Engineer: A tryptophan sits in a loop at this site, with a proline and a threonine just before it. The protein is a MarR family transcriptional regulator, with this sequence: MVVKTYTQAELVAQPIGYWTGAAYRAVVGRIRADLAAEQLAQPHWWILNHVAGAPGTWDRAGLTGKLAPFDDQDTDFAAVFDNLEDRGWLVAAPDGTLTLSEAGEQGRLRARTRGRHAHEQMHEGVTPDEYAATLTVLRRVIDNLGGDSDLP

The starting design is a helical minibinder of 91 residues: SDIFKEKVKELWEEFYKIMGEKNRDEEWKKKLEELYEKVKDAWSKVYRLLKKSKGALSPEARKKYLDIAKMAFTLMEAIEDALEEYERKNA

Computed backbone of the complex, before any changes:
Amino acid sequence: MVVKTYTQAELVAQPIGYWTGAAYRAVVGRIRADLAAEQLAQPHWWILNHVAGAPGTWDRAGLTGKLAPFDDQDTDFAAVFDNLEDRGWLVAAPDGTLTLSEAGEQGRLRARTRGRHAHEQMHEGVTPDEYAATLTVLRRVIDNLGGDSDLP
Amino acid sequence: SDIFKEKVKELWEEFYKIMGEKNRDEEWKKKLEELYEKVKDAWSKVYRLLKKSKGALSPEARKKYLDIAKMAFTLMEAIEDALEEYERKNA
């Protein structure tokens, strides 16, 4: 992959706020587009992954409580659960605990595969050293401005 | 603290060390395969605790163990992705 080459002087003159915003939009836009291709949004994806990681332990109330603080879209979680159950991907036991059907696990894995391809594309022409250096700079900038620079 | 949480943290640290190695040969692959089995074992233990303790744990304890199970499952998938990439590049 070849990007346009700029001098160091040209790059140093660029505003970091524009570029962090542009990168966020490109990355998150690709994630959401890949999910939409499977007729999913991020809340569907979060539910599928949590249930896959601990089958027969989560129920709707528990997952809604876990996920709502991270939701920035005023999601109707009941509708999301209904959608996943209606498509036959999510199965509720009589006690309300959730598992994924075979179709649900295969759908989750298809979405995971799209995410893997997106990750590979994002890293084309980017060495591990370059990626680590970029994150190190971002963490320092965040720290200088009083933000939380610790790994999540 | 919690012995499960500390174990999963140690496994993540081991993963980062392996991923930072310069030479990704058959020995590197074997290290990841061995790590995967350790993570799977840790996940299985937490998962069995969650299943055996159904209804007996406080909401706070249950949330903690569900979070630990998620951390372990995420690491299992990260190792799977690394191994798949290795196989593709060495096919």

What evidence do we have?

Analyst: Structures and outcomes alike are computed, so every verdict comes from prediction and none from an assay. Each step changes the template, meaning the best binder so far.

Engineer: The first step is p.Leu66Glu, in the binder's third helix. Leu66 rests against the target's Trp58.

Analyst: Computed binding goes down sharply, and no reliable placement emerges. Putting a charge against that aromatic ring is probably costly.

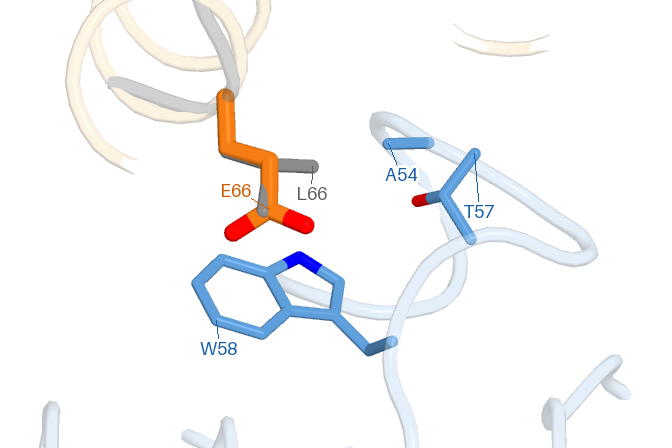
Here p.Leu66Glu is overlaid on the template's pose near Thr57 and Trp58, with the old side chain gray, the new one orange and target residues blue. Throughout, dashed lines are the polar contacts of just the one model drawn; the discussion ignores those that don't recur across predictions.

Engineer: What about p.Asp81Ile + p.Glu84Lys? Asp81 forms salt bridges with the target's Arg112 and Arg116, while Glu84 lies against Arg116, near the target's Glu120.

Analyst: It ranks far lower, with no dependable complex. Removing acids and adding a positive charge beside arginines plausibly hurts, though the substitutions aren't separated.

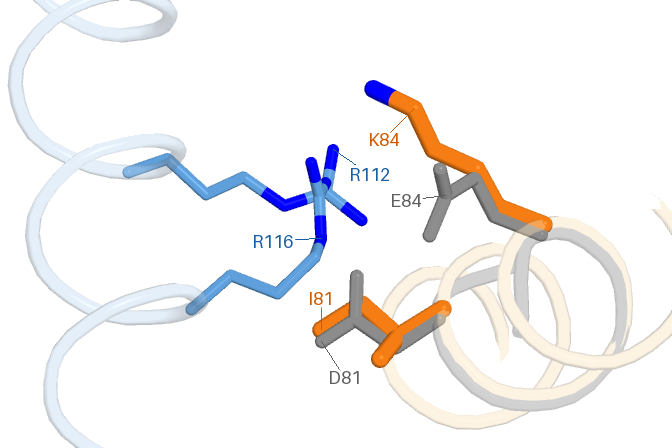
The pair p.Asp81Ile + p.Glu84Lys is overlaid on the template's pose by target Arg112 and Arg116.

Engineer: Next is p.Tyr47Leu + p.Glu80Val. Tyr47, in the second helix, touches the target's Ala54, Pro55 and Thr57 and hydrogen-bonds to Pro55's backbone. Glu80 pairs with target Arg112.

Analyst: This is expected to enhance affinity, and it becomes the template. Leu47 keeps Ala54 and Pro55, while Val80 has no stable partner. The binder's Trp43, Leu50 and Lys51 gain contacts with that target loop, although its Asp67 and Lys70 lose theirs. The binder may settle differently, but neither substitution can take sole credit.

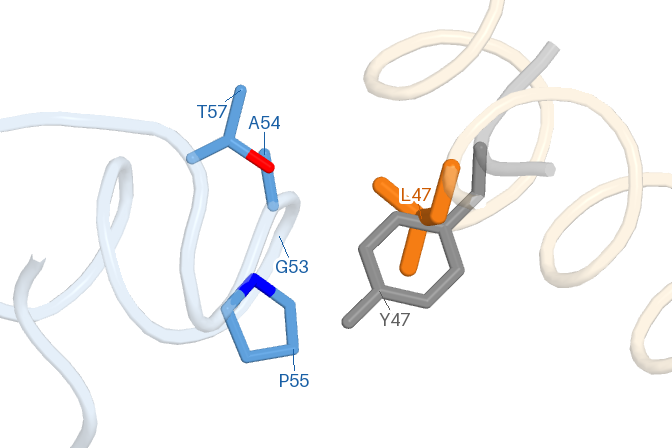
Substitution p.Tyr47Leu appears beside target Ala54, Pro55 and Thr57.

Engineer: And p.Phe73Lys + p.Asp81Glu + p.Glu84Asp? Phe73 covers the target's Ala52, Gly53 and Arg108. Asp81 bridges to Arg112 and Arg116, and Glu84 now to Arg116.

Analyst: Computed binding drops steeply, leaving the pose uncertain. Lysine beside Arg108 is a suspect, but both acids also change their reach.

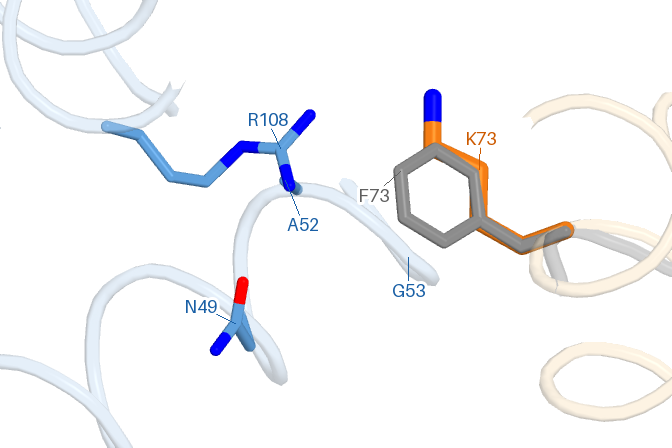
The template's pose carries an overlay of p.Phe73Lys near target Ala52, Gly53 and Arg108.

Engineer: Suppose the same ring just gains a hydroxyl, with p.Phe73Tyr alone.

Analyst: That ranks much lower. The binder adopts another pose, with Tyr73 against the target's Trp46 and Phe70. This template's original placement seems easily upset.

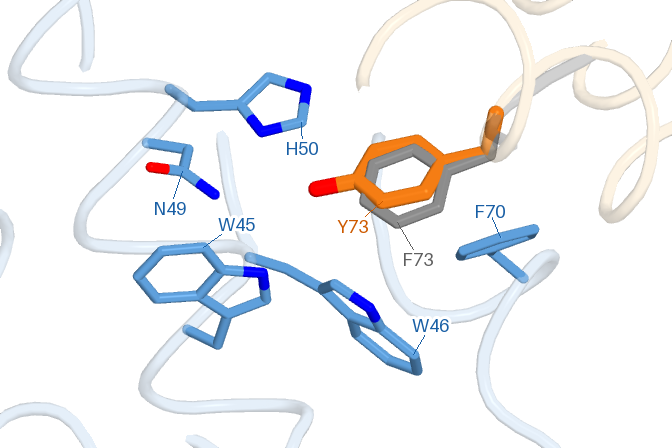
For p.Phe73Tyr, the template is laid onto the variant's pose near target Trp46 and Phe70.

Engineer: How does p.Glu13Lys + p.Leu47Tyr fare? Glu13, in the first helix, has no lasting target contact, and Leu47 touches the target's Ala54 and Pro55.

Analyst: It is expected to reduce affinity greatly, and the binder can't be placed reliably. The contacts don't explain this, since the starting design accommodates Tyr47.

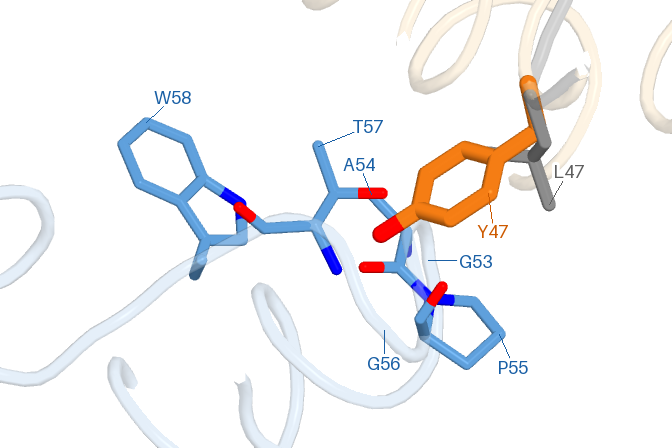
An overlay of p.Leu47Tyr on the template's pose shows the target from Gly53 to Trp58.

Engineer: Then p.Leu47Met + p.Leu50Ser + p.Lys51Leu. The old residues line the target's loop, Leu47 at Ala54 and Pro55, Leu50 at Thr57, and Lys51 at Gly56.

Analyst: Computed binding falls a long way, with no trustworthy pose. Serine may give up useful nonpolar cover, but any of the three could be responsible.

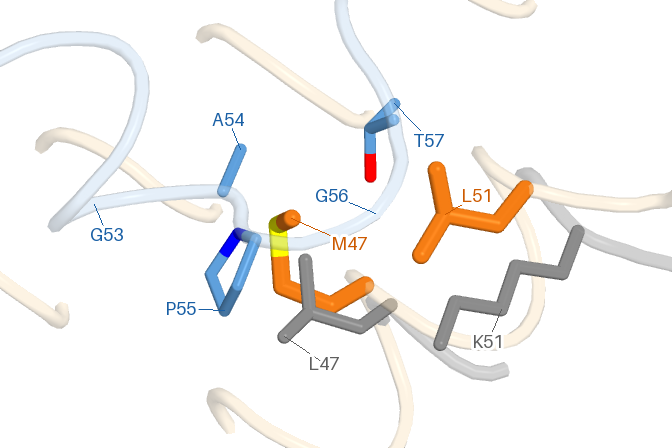
Both p.Leu47Met and p.Lys51Leu are overlaid on the template's pose along target Gly53 to Thr57.

Engineer: What of p.Lys7Arg + p.Leu66Gln + p.Val80Glu? Only Leu66 has a steady partner, the target's Trp58.

Analyst: The variant ranks higher and is the new template. Gln66 stays against Trp58 and hydrogen-bonds to the side chain and backbone of target Thr57. Arg7 and Glu80 make no steady contact, while the binder's Asp67 regains a salt bridge to the target's Lys66. The neutral amide looks helpful, though this step doesn't isolate it.

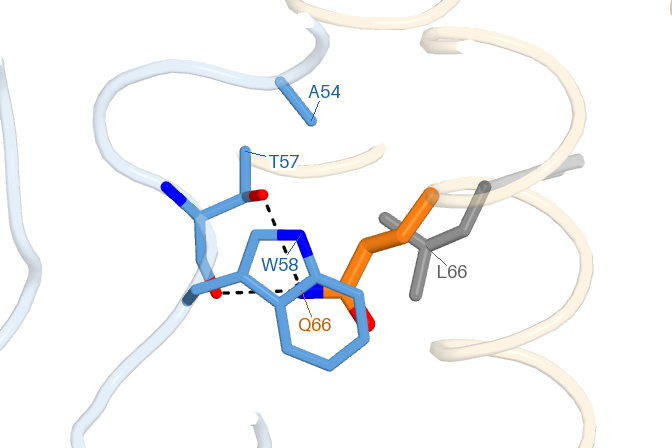
Target Ala54, Thr57 and Trp58 surround p.Leu66Gln.

Engineer: Now p.Lys70Val, where the binder's lysine leans on the target's Asn49 and His50.

Analyst: Computed binding goes up, so Val70 is carried forward. It touches target His50, Gly53 and Trp58, and the binder's Glu80 recovers its salt bridge with Arg112. A nonpolar side chain probably suits this patch better than a charged one.

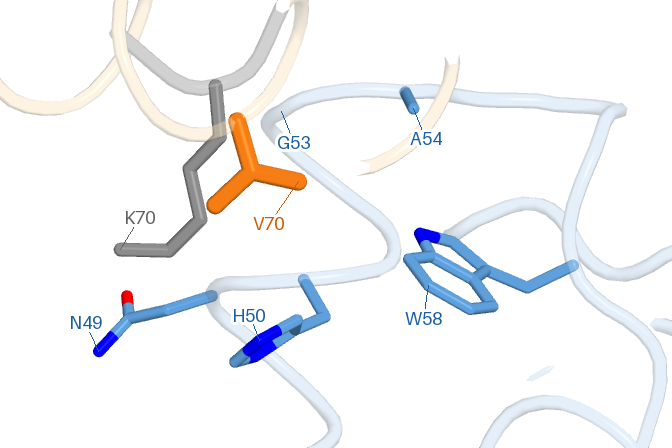
Substitution p.Lys70Val is drawn among target Asn49, His50, Gly53 and Trp58.

Engineer: Consider p.Leu47Tyr + p.Met71Lys + p.Phe73Tyr. Leu47 meets the target's Ala54 and Pro55, Met71 has no regular partner, and Phe73 meets Ala52, Gly53 and Arg108.

Analyst: It ranks about level, and the template stays. Tyr47 adds Thr57 and a hydrogen bond to Pro55's backbone, Lys71 stays unengaged, and Tyr73 keeps Ala52 and Gly53 but loses Arg108. Tyr73's earlier failure therefore seems to depend on the surrounding sequence.

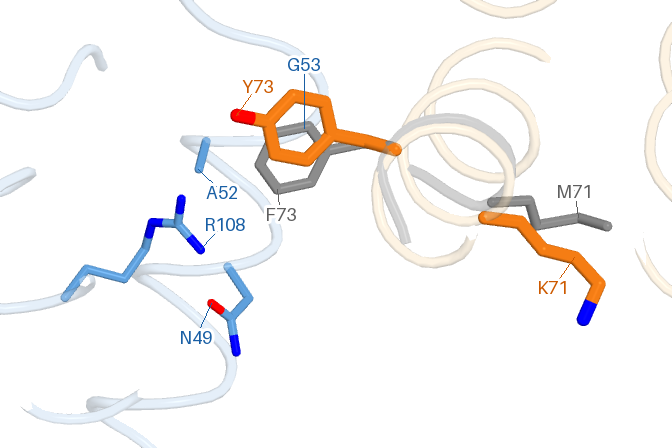
The view shows p.Phe73Tyr and p.Met71Lys with target Ala52, Gly53 and Arg108.

Engineer: And p.Lys54Arg + p.Gln66Glu + p.Phe73Trp? The binder's loop residue Lys54 pairs with target Asp95, Gln66 hydrogen-bonds to Thr57, and Phe73 reaches from Ala52 to Arg108.

Analyst: A large reduction in affinity is expected. Arg54 only grazes Asp95, Glu66 keeps touching Thr57 and Trp58 but loses the hydrogen bonds, and Trp73 loses Arg108. Glutamate lacks the amide's hydrogen-bond donor and also fares badly in the first step, though blame may be shared.

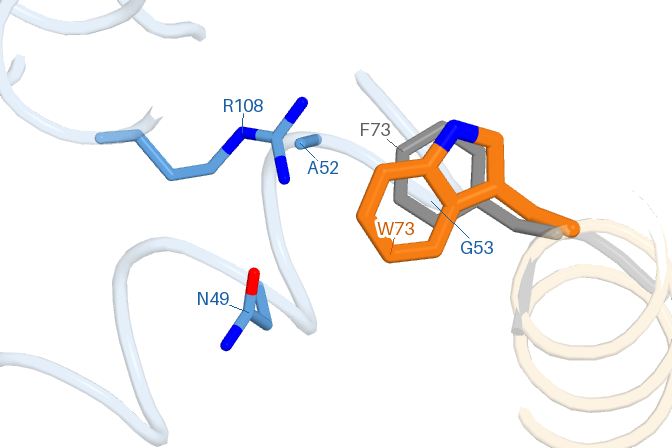
Target Ala52, Gly53 and Arg108 frame p.Phe73Trp.

Engineer: Next, p.Arg62Leu + p.Val70Met. Arg62 hydrogen-bonds to the backbone of target Thr57, and Val70 sits against His50, Gly53 and Trp58.

Analyst: Computed binding is essentially unchanged, and neither is kept. Leu62 has no steady contact, and Met70 retains His50 and Gly53 without Trp58. Arg62's bond looks dispensable here, and position 70 apparently accepts another nonpolar residue.

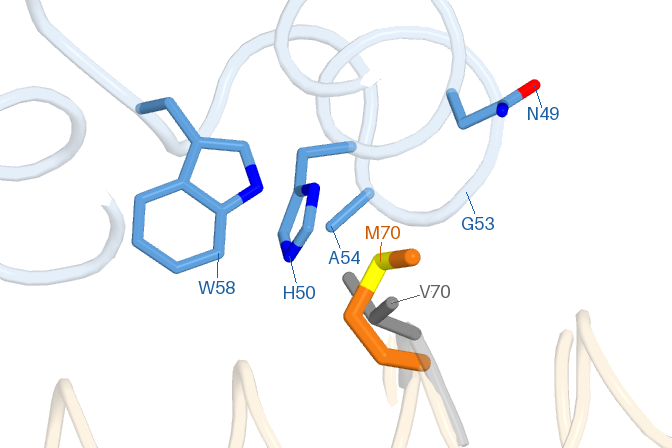
Substitution p.Val70Met is shown by target His50, Gly53 and Trp58.

Engineer: What does p.Leu47Tyr do alone, replacing the leucine against the target's Ala54 and Pro55?

Analyst: The ranking hardly moves, so Leu47 remains. Tyrosine again adds Thr57 and the bond to Pro55's backbone. Covering the loop may be enough in this template, with the extra bond bringing no net gain.

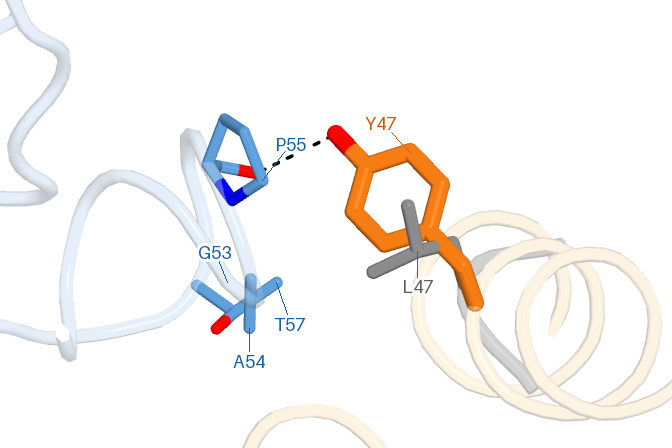
Here p.Leu47Tyr lies alongside target Ala54, Pro55 and Thr57.

Engineer: Take p.Phe73Tyr + p.Thr74Gln + p.Glu84Asp. Phe73 touches the target's Ala52, Gly53 and Arg108, Thr74 has no steady partner, and Glu84 pairs with Arg116.

Analyst: Predicted affinity is about the same, so the template holds. Tyr73 hydrogen-bonds to Arg108, Gln74 stays free, and the shorter Asp84 scarcely reaches Arg116. Either these changes offset each other or each matters little.

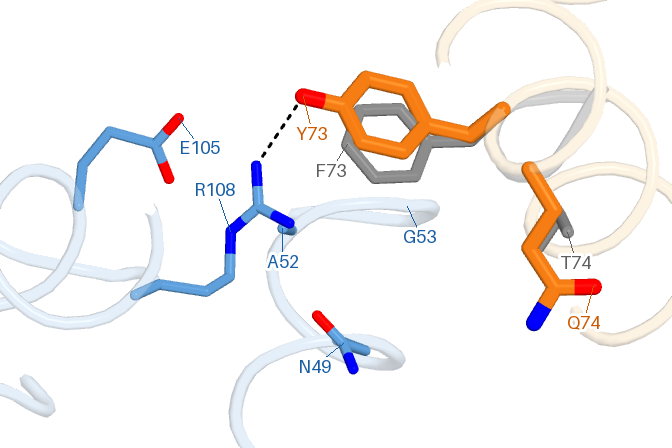
The pair p.Phe73Tyr + p.Thr74Gln appears with target Ala52, Gly53, Glu105 and Arg108.

Engineer: How about p.Asp67Gln + p.Phe73Tyr + p.Glu80Arg? Asp67 pairs with the target's Lys66 and Glu80 with its Arg112, and Phe73 sits as before.

Analyst: Computed binding goes down. Gln67 touches Lys66 without a salt bridge, Arg80 finds no partner, Tyr73 loses Arg108, and the binder's Glu84 loses its bridge to Arg116. Since this template tolerates Tyr73 in other combinations, the charge changes are the likelier cause.

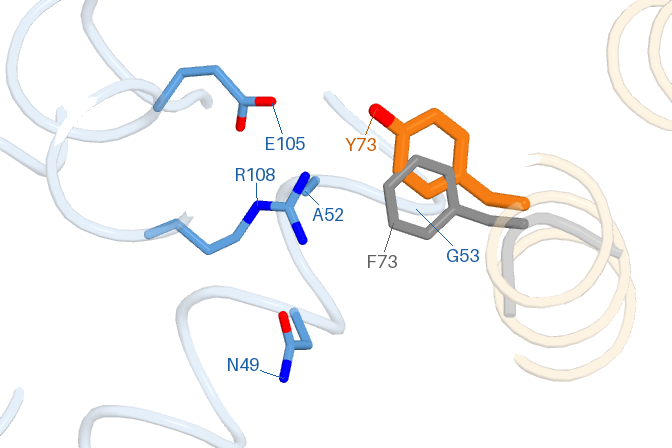
Substitution p.Phe73Tyr is drawn near target Ala52, Gly53 and Arg108.

Engineer: Then p.Gln66Leu alone. The glutamine hydrogen-bonds to target Thr57 and rests against Trp58.

Analyst: It ranks lower. Leucine touches both residues but cannot make those bonds. This isolates the benefit of Gln66 and suggests that its polar contacts supply it.

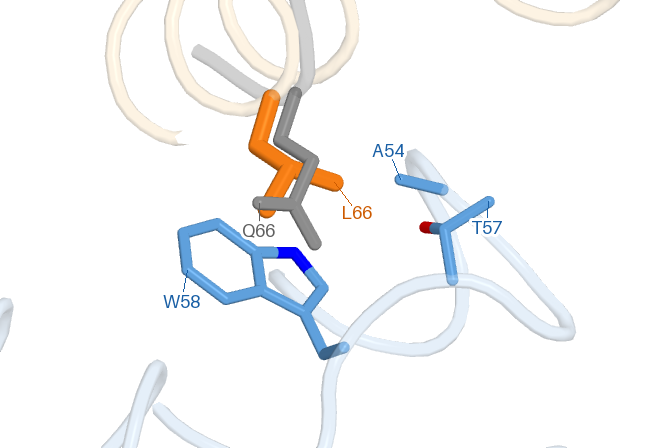
The close-up shows p.Gln66Leu with target Ala54, Thr57 and Trp58.

Engineer: What about p.Glu77Leu + p.Glu84Gln? Glu77 forms salt bridges with the target's Arg108 and Arg112, and Glu84 with Arg116.

Analyst: The pair is expected to reduce affinity. Leu77 still touches Arg112 and keeps a backbone hydrogen bond, and Gln84 hydrogen-bonds to Arg116, but their salt bridges are gone. Neutral contact seems a poor replacement for charge pairing here.

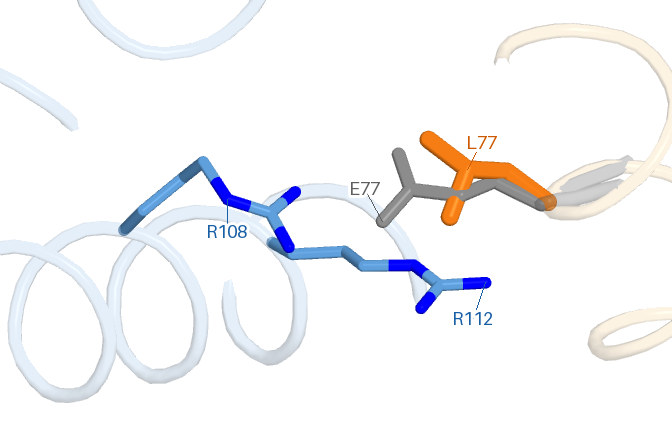
Target Arg108 and Arg112 are drawn with p.Glu77Leu.

Engineer: And p.Leu47Tyr + p.Phe73Tyr + p.Thr74Gln? Leu47 is on the target's Ala54 and Pro55, Phe73 on Ala52, Gly53 and Arg108, and Thr74 is unengaged.

Analyst: Computed binding stays level, leaving the template in place. Tyr47 bonds to Pro55's backbone, Tyr73 loses Arg108, and Gln74 gains no partner. The added polar groups appear tolerated without helping.

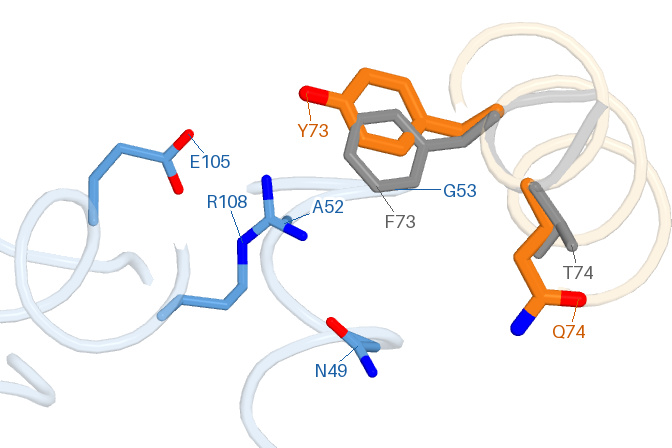
Both p.Phe73Tyr and p.Thr74Gln are shown by target Ala52, Gly53 and Arg108.

Engineer: Which design comes out best overall?

Analyst: The one carrying p.Lys7Arg + p.Tyr47Leu + p.Leu66Gln + p.Lys70Val, with position 80 back at glutamate. It ranks far higher than the start, with a confidently predicted interface. Its sequence is: SDIFKERVKELWEEFYKIMGEKNRDEEWKKKLEELYEKVKDAWSKVLRLLKKSKGALSPEARKKYQDIAVMAFTLMEAIEDALEEYERKNA

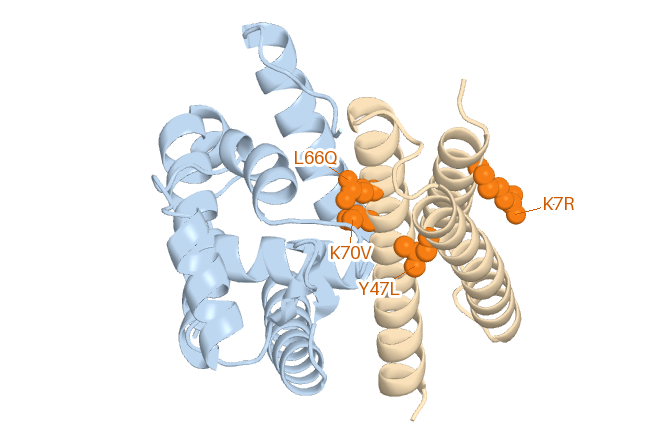
The whole final complex has the target pale blue, the binder pale orange and the side chains that differ from the start as orange spheres.

Engineer: So what does this target want from a binder?

Analyst: The predictions favor close cover of its loop and acids facing its arginines. The clearest preferences are a neutral amide at binder position 66, bonding to target Thr57 beside Trp58, and a nonpolar residue at 70, against target His50 and Gly53. The binder's Leu47 and Leu50 cover the loop, its Trp43 bonds to Gly53's backbone, and its Phe73 lies over Ala52 and Gly53. Tyrosine at 47 or 73 is tolerated only in some backgrounds.

Acids at binder positions 77, 80, 81 and 84 meet the target's Arg108, Arg112 and Arg116, although 80 can spare its charge in an early template. The binder's Asp67, Lys54 and Arg88 pair with the target's Lys66, Asp95 and Glu120, respectively. The predictions argue against glutamate at binder position 66 and, on evidence from combined substitutions, against stripping several acids or pointing positive charges at the target's arginines.